Interviewer: The target is hydrogenase maturation factor HypA from Thermoproteaceae.

Target sequence: MHEWSLALSIVQTLDRWARERDVQIKRVVVSVPSVSQLDLSIMREAFDMLKQDSRLSNAVLDLKVRSPKYRCRSCGYEFGQEEVDEQIKRLAGEYGEEYPLHLMPELLPTFVRCPRCGSHDIEAELSVKIDEVETI

Starting minibinder: NDLVLAAILWLMLVRDFGGSKRGRRDAKKAKAFLEEVIEFVYKFGGRERLLADKSEAKAKLEKLDPKLAAEFERIFDETLARIEAQQ

Designer: All structures and binding outcomes here are computed, with no experimental backing.

Interviewer: The first step changes binder Phe17, a loop residue resting on target Thr110 and Phe111, to Ser. Is that favourable?

Designer: No, it is predicted to be very unfavourable. Serine finds no lasting contact, probably because it is too small and polar to replace the ring. The starting design remains the template, the best design so far on which each edit is made.

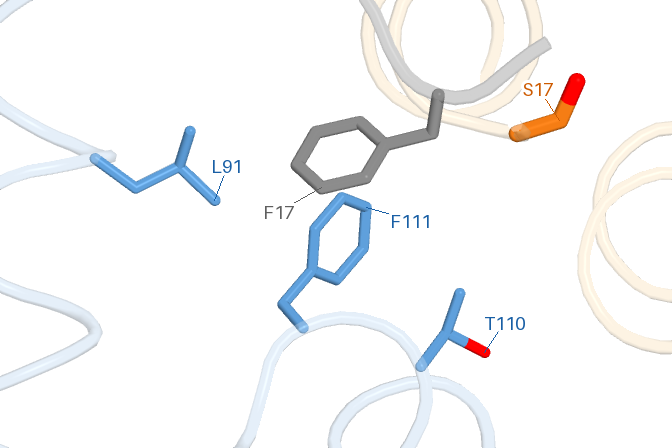
Binder Phe17 to Ser, with the old side chain gray, the new one orange, and target Leu91, Thr110 and Phe111 blue. Only one of the repeated predictions is pictured each time, with dashes for its possible hydrogen bonds; only those that persist from model to model count as bonds in the text.

Interviewer: Leu9, in the binder's first helix, nestles against target Pro100, Met104 and Phe111. With Leu9 to Tyr, is binding tightened or loosened?

Designer: Greatly loosened, by the look of the prediction. The tyrosine cannot be placed reliably, but this hydrophobic patch may lack room for a ring with a polar tip.

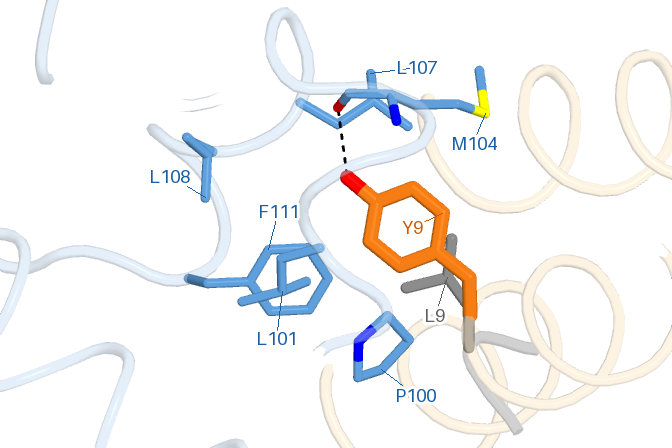
Binder Leu9 to Tyr, with target residues including Pro100, Met104 and Phe111.

Interviewer: Leu64, in the binder's third helix, leans on target Tyr95. Is the Leu64 to Met variant a stronger binder?

Designer: No, it is predicted to be weaker. Methionine only grazes Tyr95, suggesting that branched leucine fits the ring better than a flexible chain does.

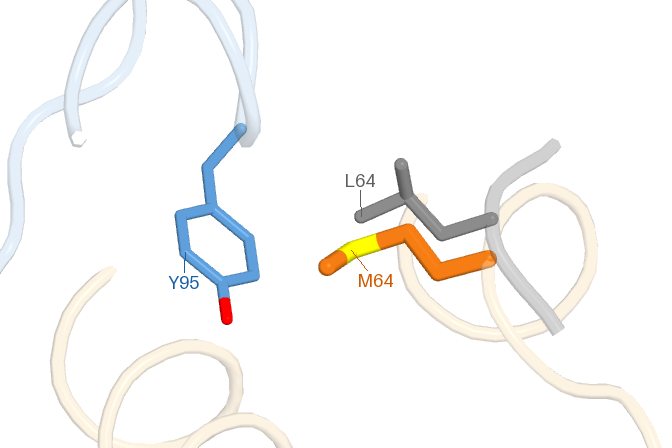
Binder Leu64 to Met, beside target Tyr95.

Interviewer: Lys29, in the binder's second helix, lies against target Leu107. What's the verdict on Lys29 to Phe?

Designer: Unfavourable, with weaker predicted binding. The ring makes no steady contact. Binder Asp2 also loses its packing with target Met1 and its hydrogen bond to the His2 backbone, so the edit may shift how the binder sits.

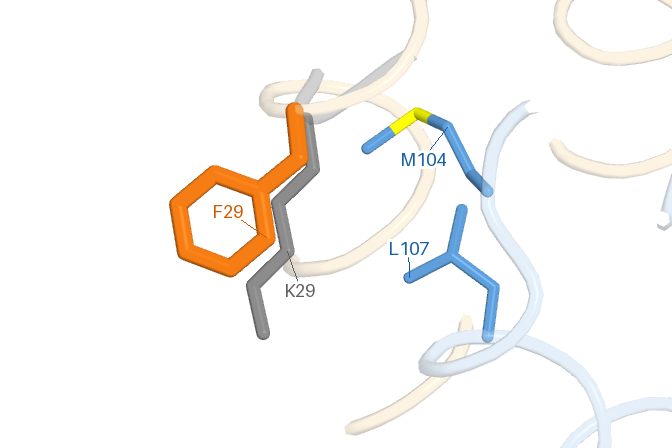
Binder Lys29 to Phe, with target Met104 and Leu107.

Interviewer: On the same helix, binder Asp26 touches target Leu107 and hydrogen-bonds to Thr110. What happens to affinity with Asp26 to Ala?

Designer: Predicted affinity falls. Alanine touches Thr110 but cannot accept its hydrogen bond, and no longer reaches Leu107. Binder Arg22 gains hydrogen bonds to the target backbone at His120 and Ile122, apparently without making up the loss.

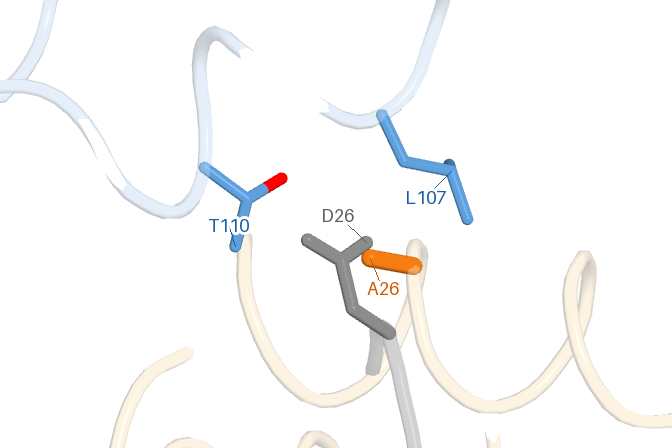
Binder Asp26 to Ala, with target Leu107 and Thr110.

Interviewer: Arg15, in the binder's first helix, only brushes target Tyr95. Could you say whether Arg15 to Tyr is favourable?

Designer: No, it is strongly unfavourable in the prediction. The new ring's position is uncertain, so contacts cannot explain the drop.

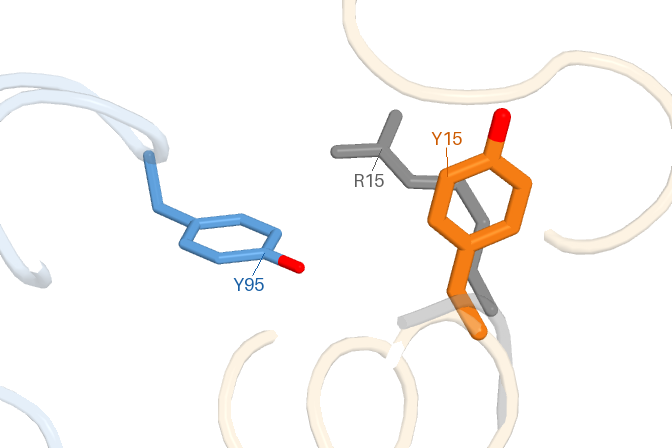
Binder Arg15 to Tyr, beside target Tyr95.

Interviewer: With that same lightly touching Arg15 changed to Met, is binding tightened or loosened?

Designer: Loosened, as modelled, even though methionine does settle against target Tyr95. Both replacements remove a positive charge, which may matter near the target's acidic residues, though no salt bridge shows this.

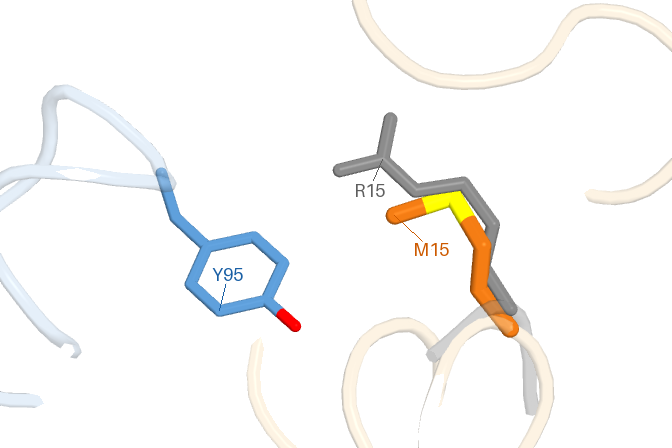
Binder Arg15 to Met, beside target Tyr95.

Interviewer: This step pairs two binder edits, Asn1 to Ser and Val41 to Asp. Asn1, at the chain's start, has no stable contact, and Val41, in the second helix, skims target Met1. Is this variant a stronger binder?

Designer: Yes, it is predicted to be stronger, and it becomes the template. Ser1 stays free of the target, and Asp41 still only skims Met1. Elsewhere, binder Leu9 reaches target Leu101, and binder Lys60 gains a salt bridge to target Glu97. The benefit may be indirect, and neither edit can be credited alone.

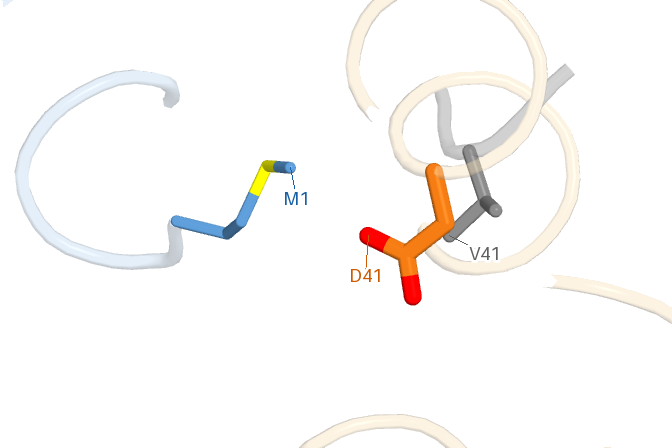
Binder Val41 to Asp, near target Met1.

Interviewer: Asp16, in the binder's first helix, hydrogen-bonds to target Tyr95 but sits near the like charge of target Glu94. What's the verdict on Asp16 to Val?

Designer: Unfavourable, as computed binding weakens. Valine rests against Tyr95, but its side chain cannot hydrogen-bond. That bond seems worth more than relief from the charge repulsion.

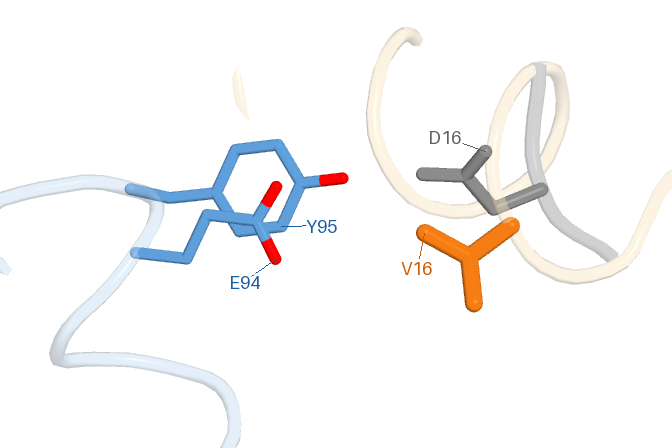
Binder Asp16 to Val, with target Glu94 and Tyr95.

Interviewer: Gly45, in the binder's second helix, has no lasting target contact. What happens to affinity with Gly45 to Leu?

Designer: Predicted affinity rises, and the edit joins the template. Leucine reaches target Met1, while binder Asp16 gains packing against target Tyr95. The added hydrophobic contact probably helps, and leucine may also steady the helix better than flexible glycine.

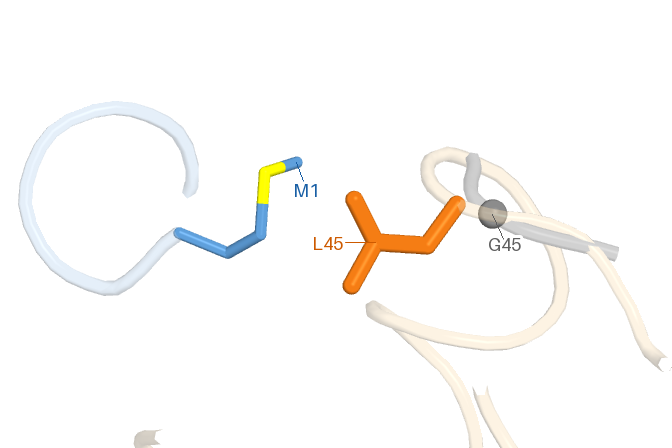
Binder Gly45 to Leu, near target Met1.

Interviewer: Leu5, in the binder's first helix, contacts target Glu97, Pro100, His102 and Leu103. Is Leu5 to Glu a favourable change?

Designer: It is predicted to be neutral, so the template keeps leucine. Glutamate still meets Pro100, His102 and Leu103 and adds a hydrogen bond to His102, but its charge lies near target Glu98. The gain and the repulsion plausibly cancel.

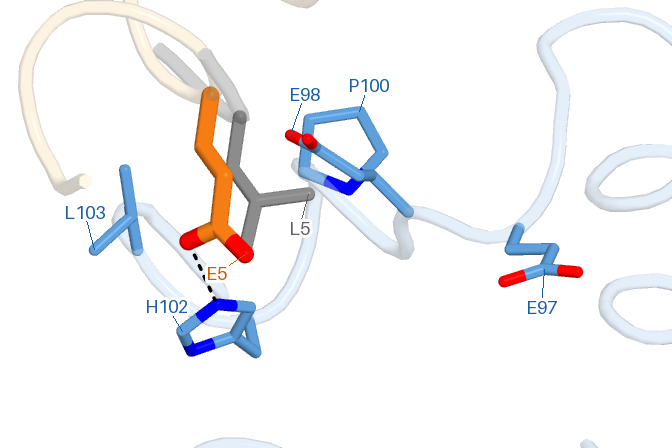
Binder Leu5 to Glu, with target Glu97, Glu98, Pro100, His102 and Leu103.

Interviewer: Phe40, in the binder's second helix, covers target Met1, Trp4 and Ser5. With Phe40 to Gln, is binding tightened or loosened?

Designer: Loosened sharply, according to the prediction. Glutamine retains just a glancing contact with Ser5. This end of the target seems to need a broad nonpolar surface.

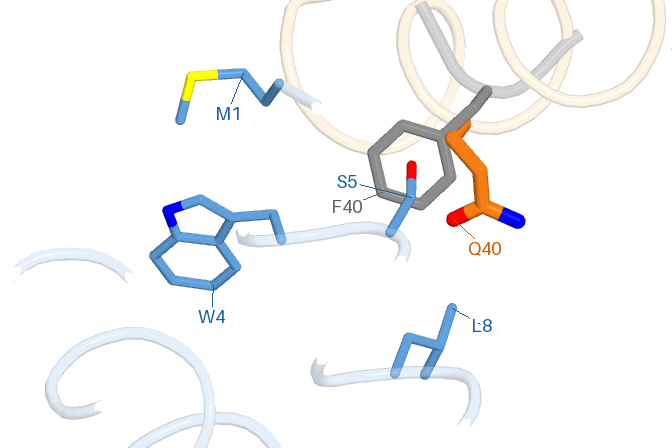
Binder Phe40 to Gln, with target Met1, Trp4, Ser5 and Leu8.

Interviewer: Does replacing that same ring another way, Phe40 to Asn, give a stronger binder than the template?

Designer: No, it is expected to be weaker. Asparagine touches target Ser5 and hydrogen-bonds to it, which may soften the loss. Like glutamine, though, it gives up the ring's contacts with Met1 and Trp4.

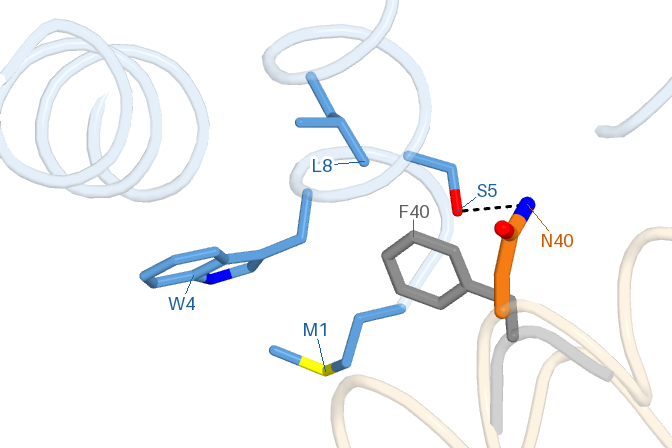
Binder Phe40 to Asn, with target Met1, Trp4, Ser5 and Leu8.

Interviewer: Binder Ile38, also in the second helix, makes no consistent contact with the target. What's the verdict on Ile38 to Val?

Designer: Neutral, with predicted binding essentially unchanged. Valine stays off the target too, so trimming a methyl group here probably matters little. The template keeps isoleucine.

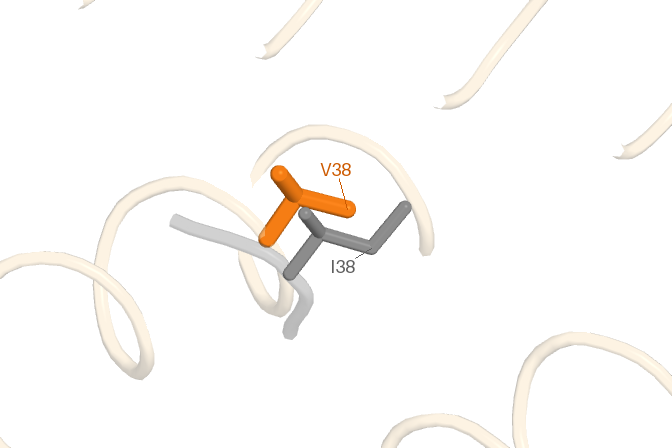
Binder Ile38 to Val, with no target residue close enough to draw.

Interviewer: Ala6, in the binder's first helix, just reaches target Leu103. What happens to affinity with Ala6 to Tyr?

Designer: Computed affinity falls steeply. Tyrosine presses on target Leu103 and Met104 and hydrogen-bonds to the Leu103 backbone. However, binder Leu5, Ile8 and Leu9 lose contact with target Pro100, Glu97 and Leu101, respectively. The bulky ring may wedge the helix out of its seat.

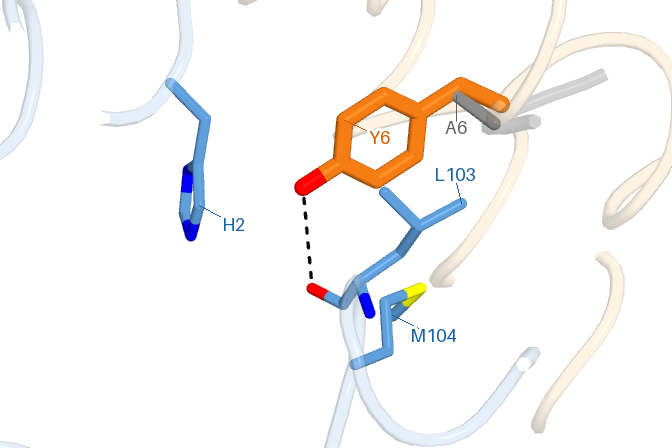
Binder Ala6 to Tyr, with target His2, Leu103 and Met104.

Interviewer: Binder Leu45 now rests on target Met1. Could you say whether Leu45 to Met is favourable?

Designer: It is neither favourable nor harmful in the prediction. Methionine also lies against Met1, suggesting that either hydrophobic chain can do the job. Leucine stays in the template.

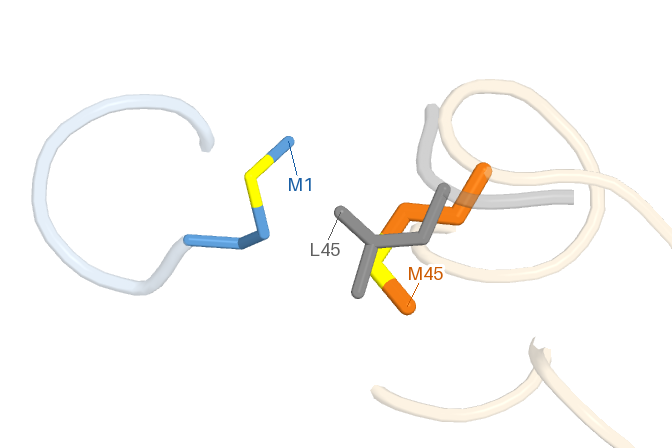
Binder Leu45 to Met, near target Met1.

Interviewer: Phe33, in the binder's second helix, touches target His2, Leu103 and Met104. With Phe33 to Lys, is binding tightened or loosened?

Designer: Tightened, as modelled, and this becomes the template. Lysine keeps only the Met104 contact. Meanwhile, binder Leu5 and Ile8 shift from target Glu97 to Glu98, and target Pro100 meets binder Leu9 instead of Ile8. Removing the ring may let the first helix settle better, though the contacts do not establish why.

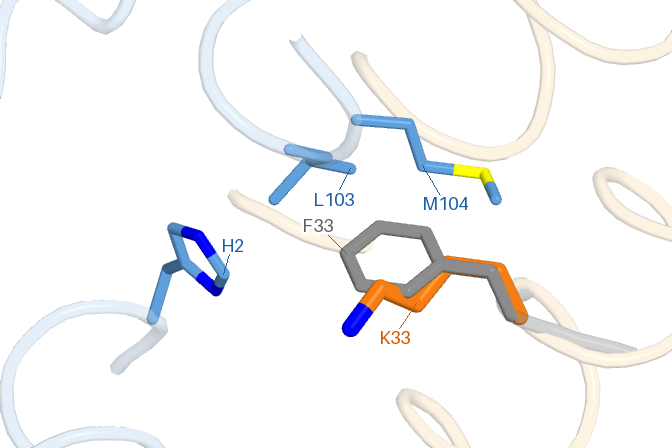
Binder Phe33 to Lys, with target His2, Leu103 and Met104.

Interviewer: In this template, binder Phe17 sits against target Leu91, Thr110 and Phe111. Is the Phe17 to Ser variant a stronger binder here?

Designer: No, it is predicted to be far weaker, and the template stands. Serine again has no steady contact, and binder Arg22 slips off target Pro109 and Thr110. The ring appears to anchor this region in both backgrounds.

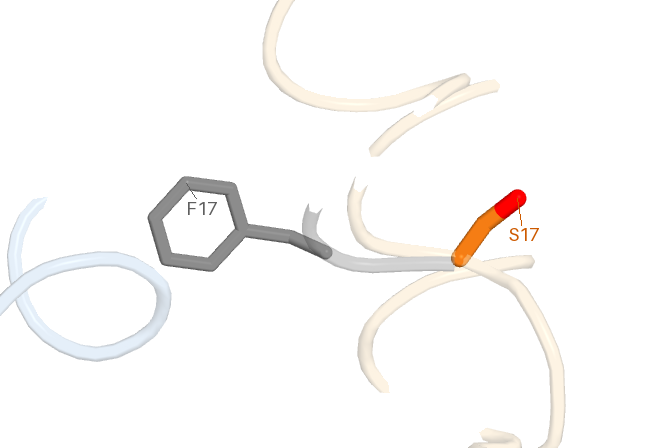
Binder Phe17 to Ser, with the old binder laid onto the new pose and no target residue close enough to draw.

Interviewer: Which design is best overall?

Designer: The one carrying Asn1 to Ser, Phe33 to Lys, Val41 to Asp and Gly45 to Leu. It is predicted to bind far better than the start, with a confidently modelled interface.

Its sequence: SDLVLAAILWLMLVRDFGGSKRGRRDAKKAKAKLEEVIEFDYKFLGRERLLADKSEAKAKLEKLDPKLAAEFERIFDETLARIEAQQ

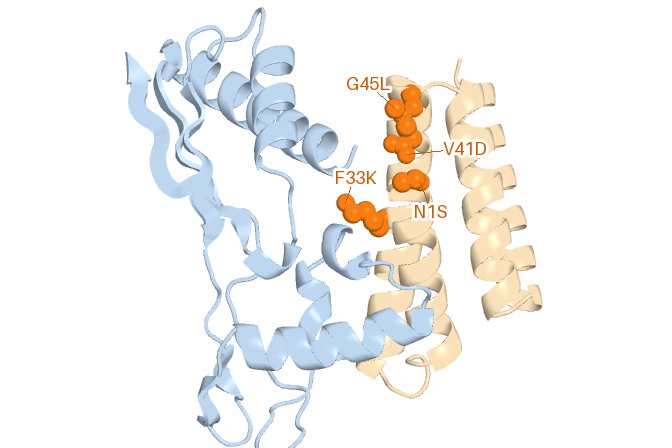
The whole final complex, with the target pale blue, the binder pale orange and side chains that differ from the start as orange spheres.

Interviewer: What does this target want from a binder?

Designer: The predictions favour well-fitted nonpolar side chains on two patches. Binder Leu5, Ile8, Leu9, Met12, Leu13 and Phe17 cover the target surface around Tyr95, Pro100, Met104 and Phe111. Leucine suits position 9 and an aromatic ring suits 17, while 5 also tolerates glutamate. Binder Phe40, Phe44 and Leu45 cover target Met1, Trp4, Ser5 and Leu8, with the ring preferred at 40 and either leucine or methionine serving at 45.

Around these patches, they favour hydrogen bonds from binder Asp16 and Asp26 to target Tyr95 and Thr110, respectively, along with binder Arg15, Lys29, Lys33 and Leu64. They disfavour smaller polar residues at binder positions 17 and 40, and new aromatic rings at 6, 9, 15 and 29. An added contact seems a poor trade when it costs a hydrogen bond or disturbs the packing of its neighbours.